User: What chemical problem does this site on UPF0235 protein A3I40_04020, from the Parcubacteria group, pose for a nanobody?

Target: MKISVKVRTGAREEGVEEIDDNSFLVRVKAEPIDDKANKALLRVLARYFQVTPSVIKIIHGRSSKHKLIDVPLDNGQL

Starting nanobody: QVQLQESGGGLVQPGGSLRLSCAASGSVFGINNMGWYRQAPGKQRELVAAIIGKRIIKYADSVKGRFTISRDNAKNTVYLQMNSLKPEDTAVYYCTAYLRRSNEPYWGQGTQVTVSS

The predicted pose of the binder on its target:
């Protein structure tokens, strides 16, 4: 599943908010320096989607606060 | 702050069906995900099914097409309809709830499901 993610760094609390279908706001405590924010992003998303961090891939926007991310999820659609 | 109460477990023959229920009580307004894990003797606990956020549904490969998860938001209750049950489905089934702001899930006490002749 491909999702659109807006990342807010330096937040007081970490979490995921669903904005729209496949569109998410993710808050991380990490600063936007080096790969720390991206590592925190993957950890927070993995917890939310109940997967391991290693299966989540940043497809586009690795250096941007607006990212396209692939999360391998089940197709149990309703 | 959140308490989860499972029901509907029991003994069933192979090919049979069971419906599990889990009602959440307490500070339920922060619940984001609800789901089911199971643990068989001598095995690690594994995800069975989850409803993540509004509409995302996740199943373990071993239960796809046989199990259906659903939720009644008005009652803060999640259900697991288990059809075509197999002996390998024998386990303690645990309800889970994840809060939006928590790193740890809440767990129910578990309900035993036994599939045997």
């Amino acid at each position: 599943m491909k999702i659109s993610v807006k990342v807010r760094t330096g937040a007081r609390e970490e979490g995921v908010e669903e904005i729209d279908d496949n569109s998410f706001l993710v808050r991380v405590k990490a600063e936007p320096i080096d790969d720390k924010a991206n590592k925190a992003l993957l950890r927070v998303l993995a917890r939310y989607f109940q997967v391991t961090p290693s299966v989540i891939k940043i497809i586009h926007g690795r250096s941007s606060k607006h990212k396209l991310i692939d999360v391998p999820l089940d197709n149990g659609q309703l | 702050q959140v308490q989860l109460q499972e029901s509907g477990g029991g003994l069933v023959q192979p090919g049979g069906s069971l419906r599990l229920s889990c009602a959440a009580s307490g500070s339920v307004f922060g619940i984001n995900n609800m789901g089911w894990y199971r643990q068989a003797p001598g095995k690690q606990r594994e995800l069975v099914a989850a409803i993540i956020g509004k509409r995302i549904i996740k199943y373990a490969d071993s239960v796809k097409g046989r199990f259906t998860i659903s939720r009644d938001n008005a009652k803060n209750t999640v259900y697991l309809q288990m059809n075509s049950l197999k002996p390998e489905d024998t386990a303690v089934y645990y309800c889970t709830a994840y809060l939006r702001r928590s790193n740890e899930p809440y767990w129910g006490q578990g309900t035993q499901v036994t599939v045997s002749s």

Model: The site mixes greasy and charged surfaces. A target helix presents Y48 and F49, flanked by polar R47 and Q50, while acidic residues run from E13 to D21. A binder has to cover nonpolar groups without stranding polar ones. All structures and outcomes here are computed, with each change judged from a prediction of the interface rather than measured. Numbering is sequential along each chain, not an antibody scheme.

User: Take the starting nanobody as the template, meaning the best design so far. What does R101H in CDR3 do?

Model: Predicted binding is about unchanged. The arginine only grazes target E13, and histidine brushes E13, E14 and G15, so little seems at stake in this pose. The template stays.

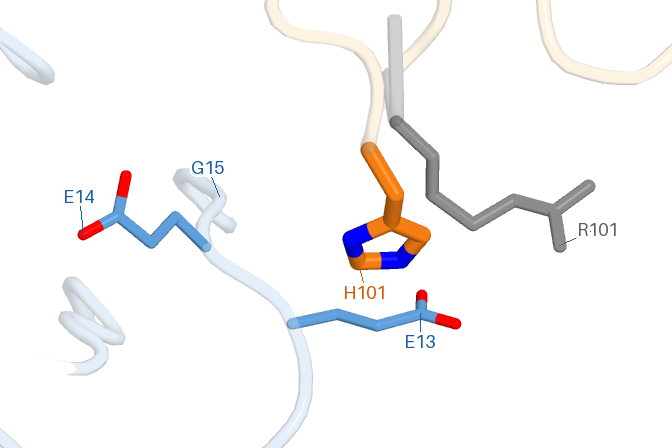
R101H beside target E13, E14 and G15, with the old side chain gray, the new one orange and target residues blue. Here and below, any dashes link polar atoms that lie close in one sampled model; the text counts only contacts that most of the models share.

User: And Y98F, also in CDR3?

Model: This candidate is an equivalent predicted binder and is not kept. Either ring rests against target Q50, suggesting that the hydroxyl adds little.

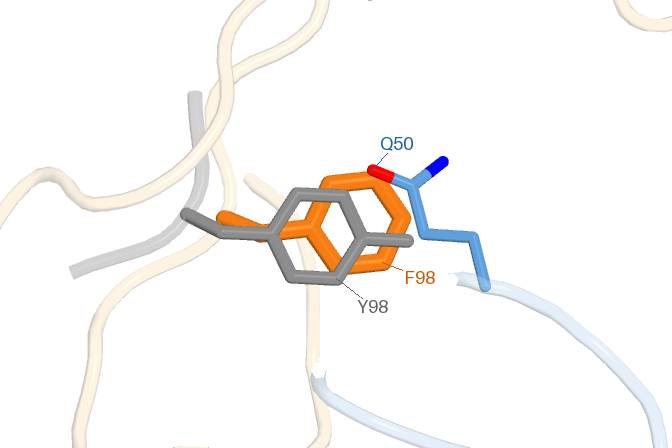
Y98F with target Q50.

User: What about N33I in CDR1 with I57M in CDR2?

Model: The pair makes a poorer predicted binder, with no reliable pose. Binder N33 hydrogen-bonds to target Q50 and the Y48 backbone, which an isoleucine side chain cannot do. But I57 lies against target L78, so either replacement could be responsible.

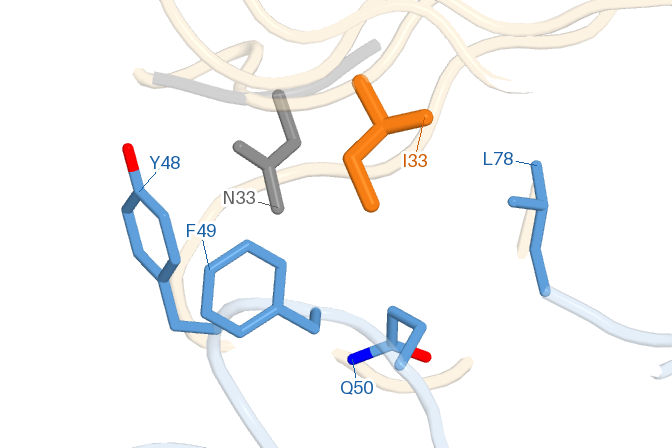
N33I with target Y48, F49, Q50 and L78.

User: How does N103G in CDR3 fare?

Model: It is neither a better nor a poorer predicted binder, so the template holds. The asparagine packs against target R47 and hydrogen-bonds to it, while glycine hardly reaches it. Those contacts appear dispensable here.

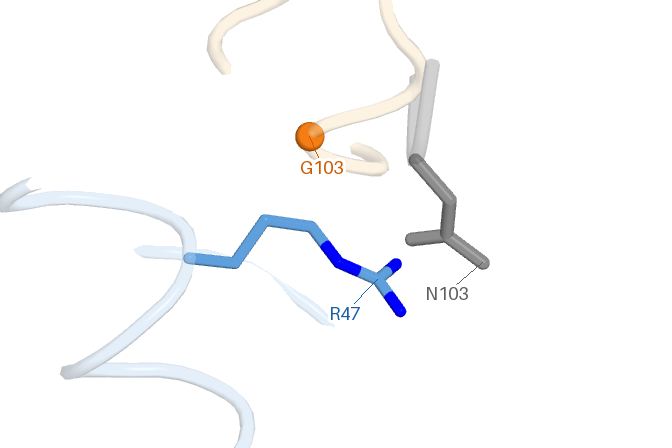
N103G with target R47.

User: What happens with I56W in CDR2?

Model: The prediction stays level, and the template stays too. Isoleucine contacts target M1 and F49. Tryptophan adds F24 and L73, but binder K58 loses its bond to the target's Q50 backbone. This nonpolar patch seems to accept bulk without rewarding it.

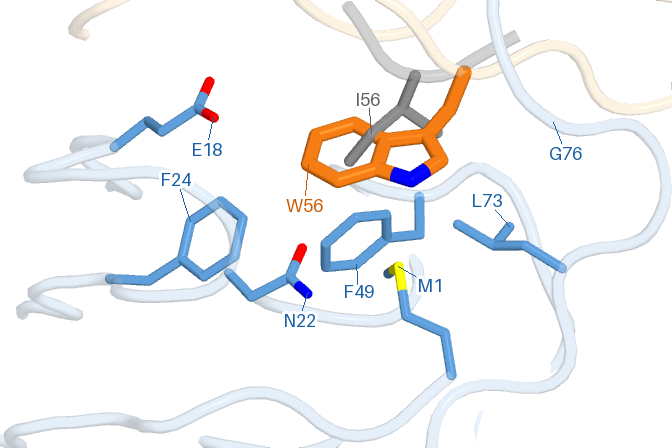
I56W among target M1, F24, F49 and L73.

User: And K58R in CDR2 with S102T in CDR3?

Model: This is a far better predicted binder and becomes the template. R58 retains lysine's hydrogen bonds to the target backbone at F49 and Q50, and also leans on L73. T102 lightly touches target E13 to G15, as well as the R47 that serine grazed. Binder R101 gains a backbone bond to target R27, while N103 trades its R47 bond for one to the V16 backbone and packing on Y48. Arginine's longer reach and a resettled CDR3 may both help, but neither replacement is tested alone.

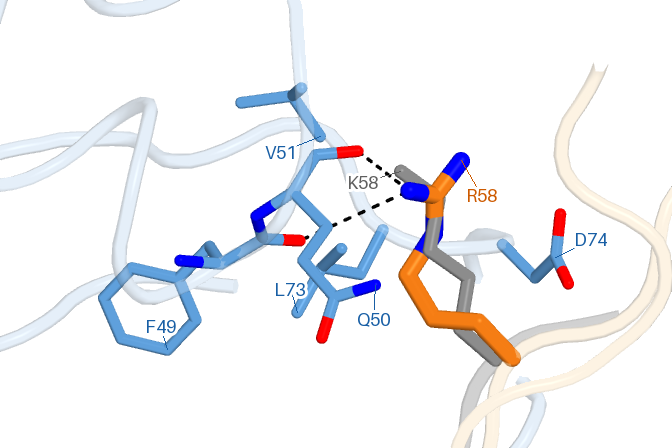
K58R with target F49, Q50 and L73.

User: On that template, what do I56L and CDR3's R100G do?

Model: Together they give a poorer predicted binder. Leucine keeps target F49 and L73 but loses M1. G100 forms a backbone bond with target V16, which arginine only skimmed. Meanwhile binder Y98 moves from Q50 to R47 and Y48, N33 loses its Q50 bond, and R101 loses a salt bridge to E13. This candidate cannot separate the two effects.

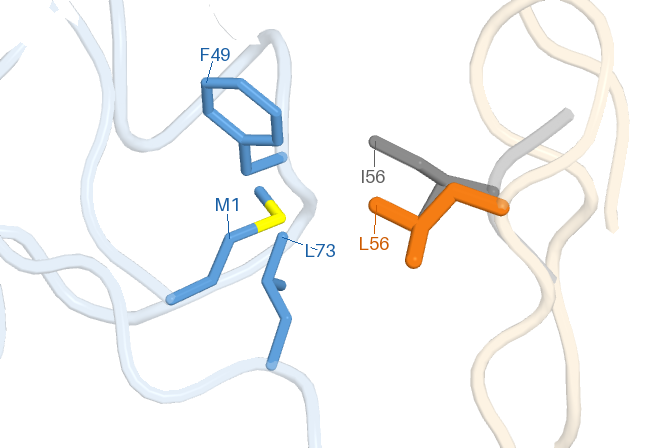
I56L with target M1, F49 and L73.

User: What about R100G with R101N?

Model: Again the candidate is a poorer predicted binder. G100 makes no lasting contact. N101 bonds to the target's E14 backbone, but the E13 bridge and R27 bond go, as do binder N103's contacts with V16 and Y48. Removing two positive charges beside an acidic stretch is a plausible cost.

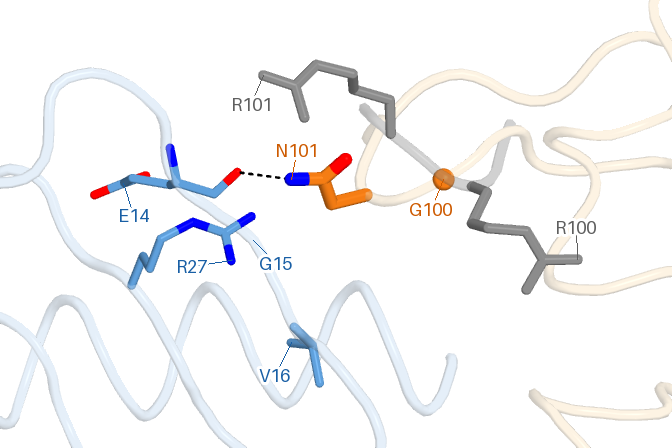
R100G and R101N near target E14, G15, V16 and R27, with the old binder laid onto the new pose.

User: And R100G with P105M, also in CDR3?

Model: Predicted binding roughly matches the template, which remains in place. Proline has no stable contact, whereas methionine reaches target Q50, and G100 bonds to the V16 backbone. Binder Y98 shifts from Q50 to R47, and the N33 bond to Q50 and R101 bridge to E13 disappear. Gains and losses may cancel.

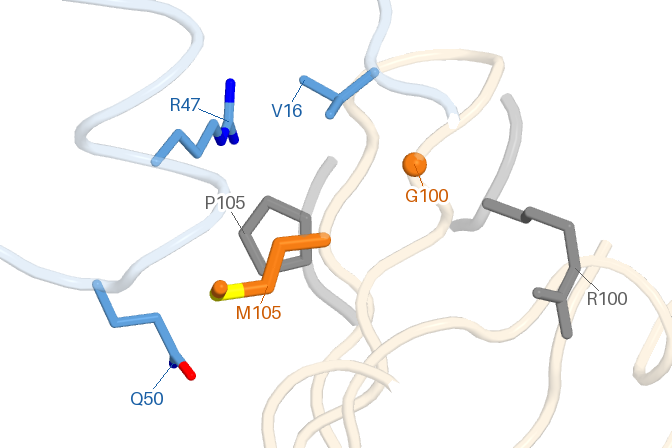
R100G and P105M with target V16, R47 and Q50.

User: What does I56T do?

Model: It yields a poorer predicted binder. Isoleucine covers target M1, F49 and L73, while threonine scarcely meets L73. A smaller, more polar side chain probably leaves that patch underfilled.

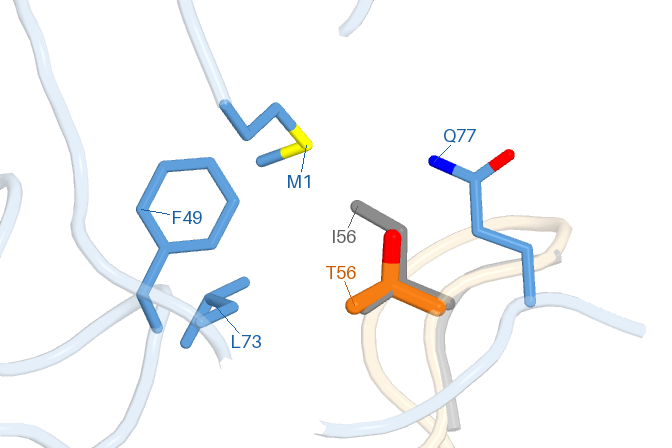
I56T with target M1, F49 and L73.

User: How about R101N alone?

Model: A poorer predicted binder results. Asparagine just brushes target E14, giving up the E13 bridge and R27 bond, and binder N103 again leaves V16 and Y48. Histidine was tolerated before the arginine made those contacts, so this position's importance may depend on how the loop sits.

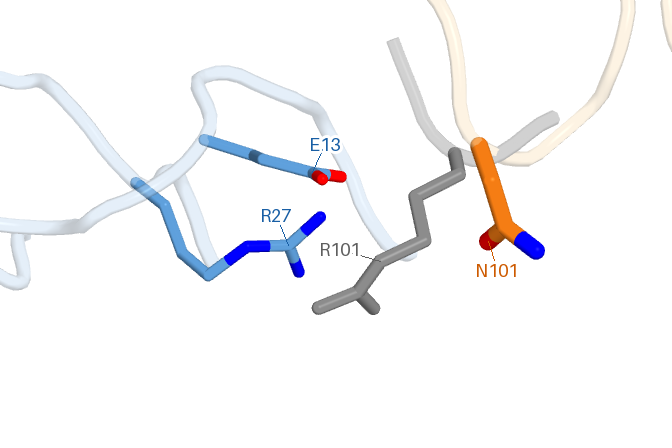
R101N with target E13 and R27.

User: What of N32Q in CDR1 with G53Y in CDR2?

Model: That candidate is a far poorer predicted binder, and no dependable pose emerges. Both original residues sit at the edge of target Y48, and both replacements are larger. Crowding is possible, though the blame cannot be divided.

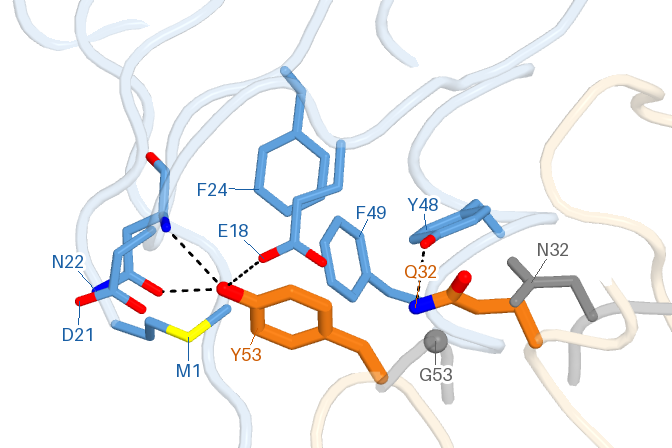
N32Q and G53Y near target E18, Y48 and F49.

User: And R100G alone?

Model: By itself it makes a poorer predicted binder. The arginine barely meets target V16, and glycine gains a backbone bond there. However, Y98 moves from Q50 to R47 and Y48, N33 releases Q50, and R101 releases E13. Lost charge or a looser loop might matter, but the contacts do not settle it. This replacement could also account for the earlier decline with I56L.

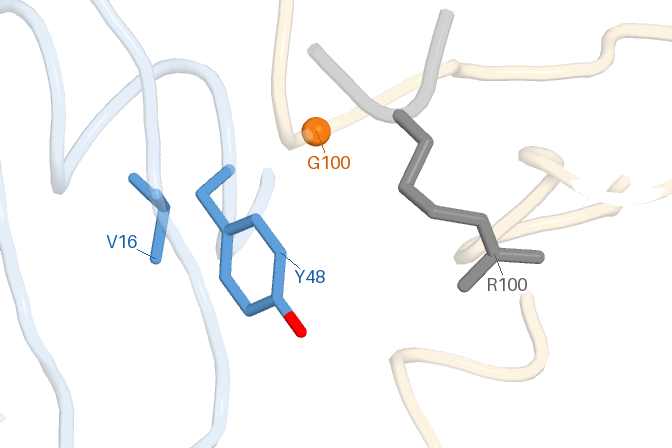
R100G with target V16 and Y48.

User: What happens with R55S in CDR2?

Model: Serine gives a poorer predicted binder. Arginine packs against target D21 and forms a salt bridge with it, whereas the short, neutral serine only grazes G76. The charge pair probably helps secure this loop.

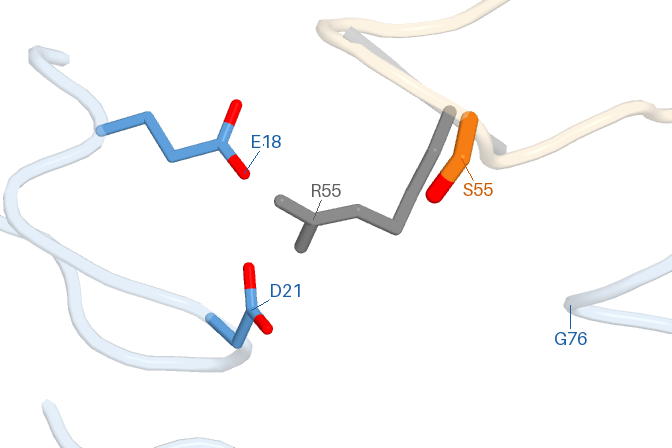
R55S with target E18, D21 and G76.

User: And I52N in CDR2 with T102Y?

Model: The combination is a far poorer predicted binder, lacking a trustworthy pose. Binder I52 sits on target Y48 and F49, where a polar amide seems ill suited. Tyrosine also adds bulk where T102 made only light contact, so either may contribute.

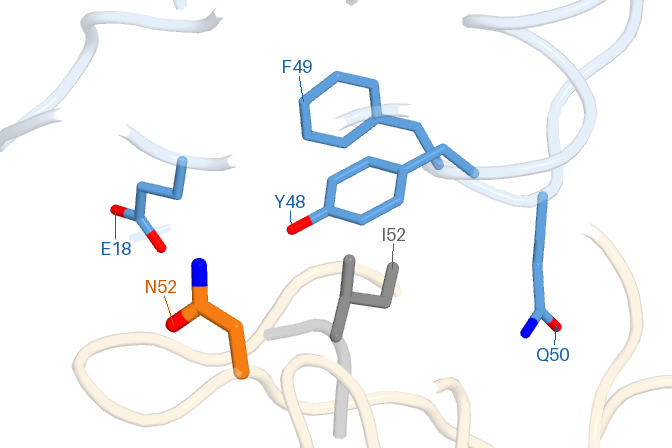
I52N with target E18, Y48, F49 and Q50.

User: What does I52M do?

Model: It too is a far poorer predicted binder, with no convincing pose. Methionine is nonpolar, so greasiness alone seems insufficient. Target Y48 and F49 may need isoleucine's compact, branched shape.

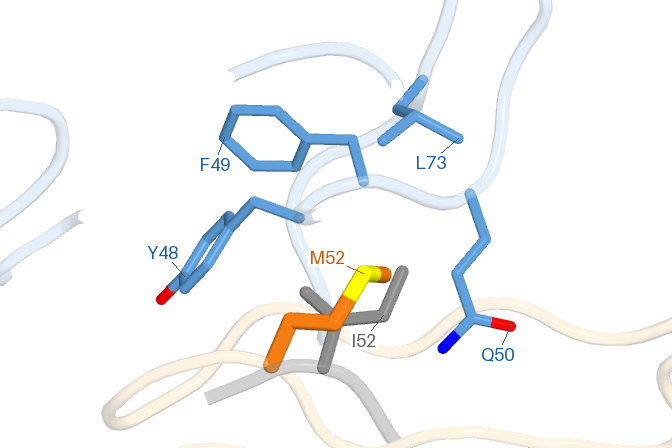
I52M with target Y48, F49, Q50 and L73.

User: How does I56E fare?

Model: Glutamate makes a far poorer predicted binder, and the model cannot place it confidently. It would put a charge against target M1, F49 and L73, which is probably costly. That fits the tolerance of tryptophan and the decline with threonine.

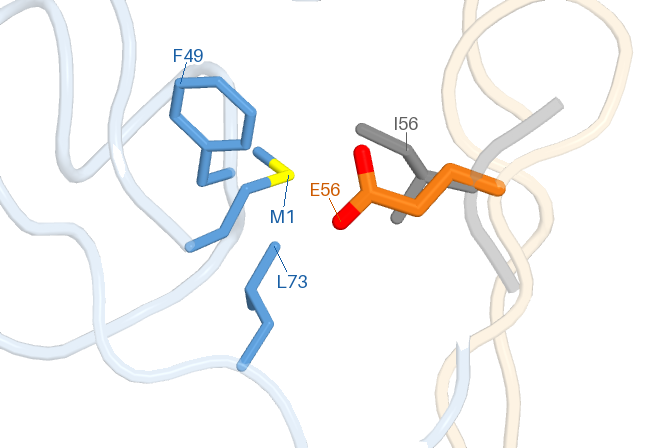
I56E laid onto the earlier design's pose, with target M1, F49 and L73.

User: And P105M alone?

Model: This candidate is a better predicted binder and becomes the template. Where proline made no steady contact, methionine lies against target R47 and Q50, plausibly covering the nonpolar parts of their side chains. Binder Y98 moves from Q50 to R47 and Y48, and R100 gains a backbone bond with V16. R101 loses its E13 bridge but also its unfavorable closeness to positive R27. The gain suggests that P105M was offsetting R100G when they were paired.

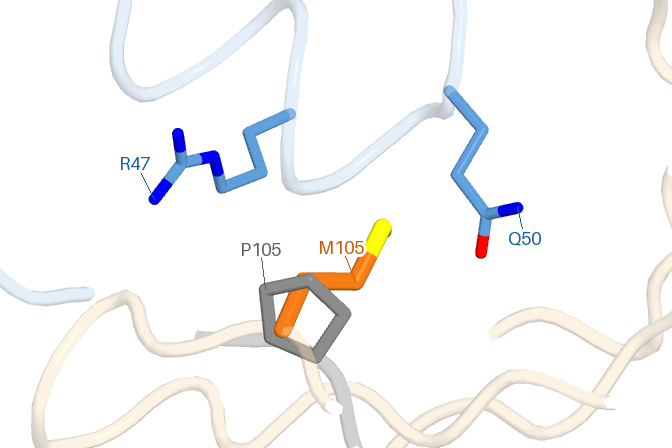
P105M with target R47 and Q50.

User: Which design comes out best overall?

Model: The one carrying K58R, S102T and P105M. It is a far better predicted binder than the start, though its modelled interface is only moderately confident.

Final nanobody: QVQLQESGGGLVQPGGSLRLSCAASGSVFGINNMGWYRQAPGKQRELVAAIIGKRIIRYADSVKGRFTISRDNAKNTVYLQMNSLKPEDTAVYYCTAYLRRTNEMYWGQGTQVTVSS

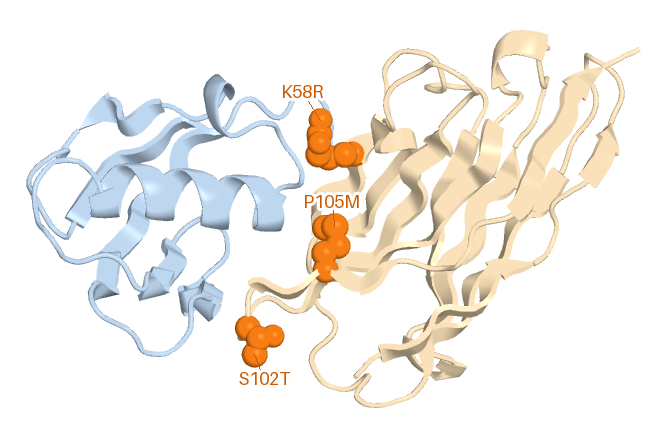
The final complex, with the target pale blue, the binder pale orange and side chains that differ from the start as orange spheres.

User: So what does this target want from a binder?

Model: The predictions favor a nonpolar center, with binder I52 on target Y48 and F49, and a sizable hydrophobic residue at 56 against M1, F49 and L73. Around it, binder N33 and Y37 hydrogen-bond to target Q50, and R58 reaches the Q50 backbone and L73, although its benefit is seen only together with T102. An aromatic ring at 98 and methionine at 105 cover the R47 side of the helix.

They also favor arginines facing the acidic edge. In the final model, binder R55 pairs with target D21, R100 with E17 and E18, and R101 with E17. They disfavor removing those charges from this arrangement, placing small polar or acidic residues at 56, reshaping 52 even with methionine, and enlarging 32 and 53 together.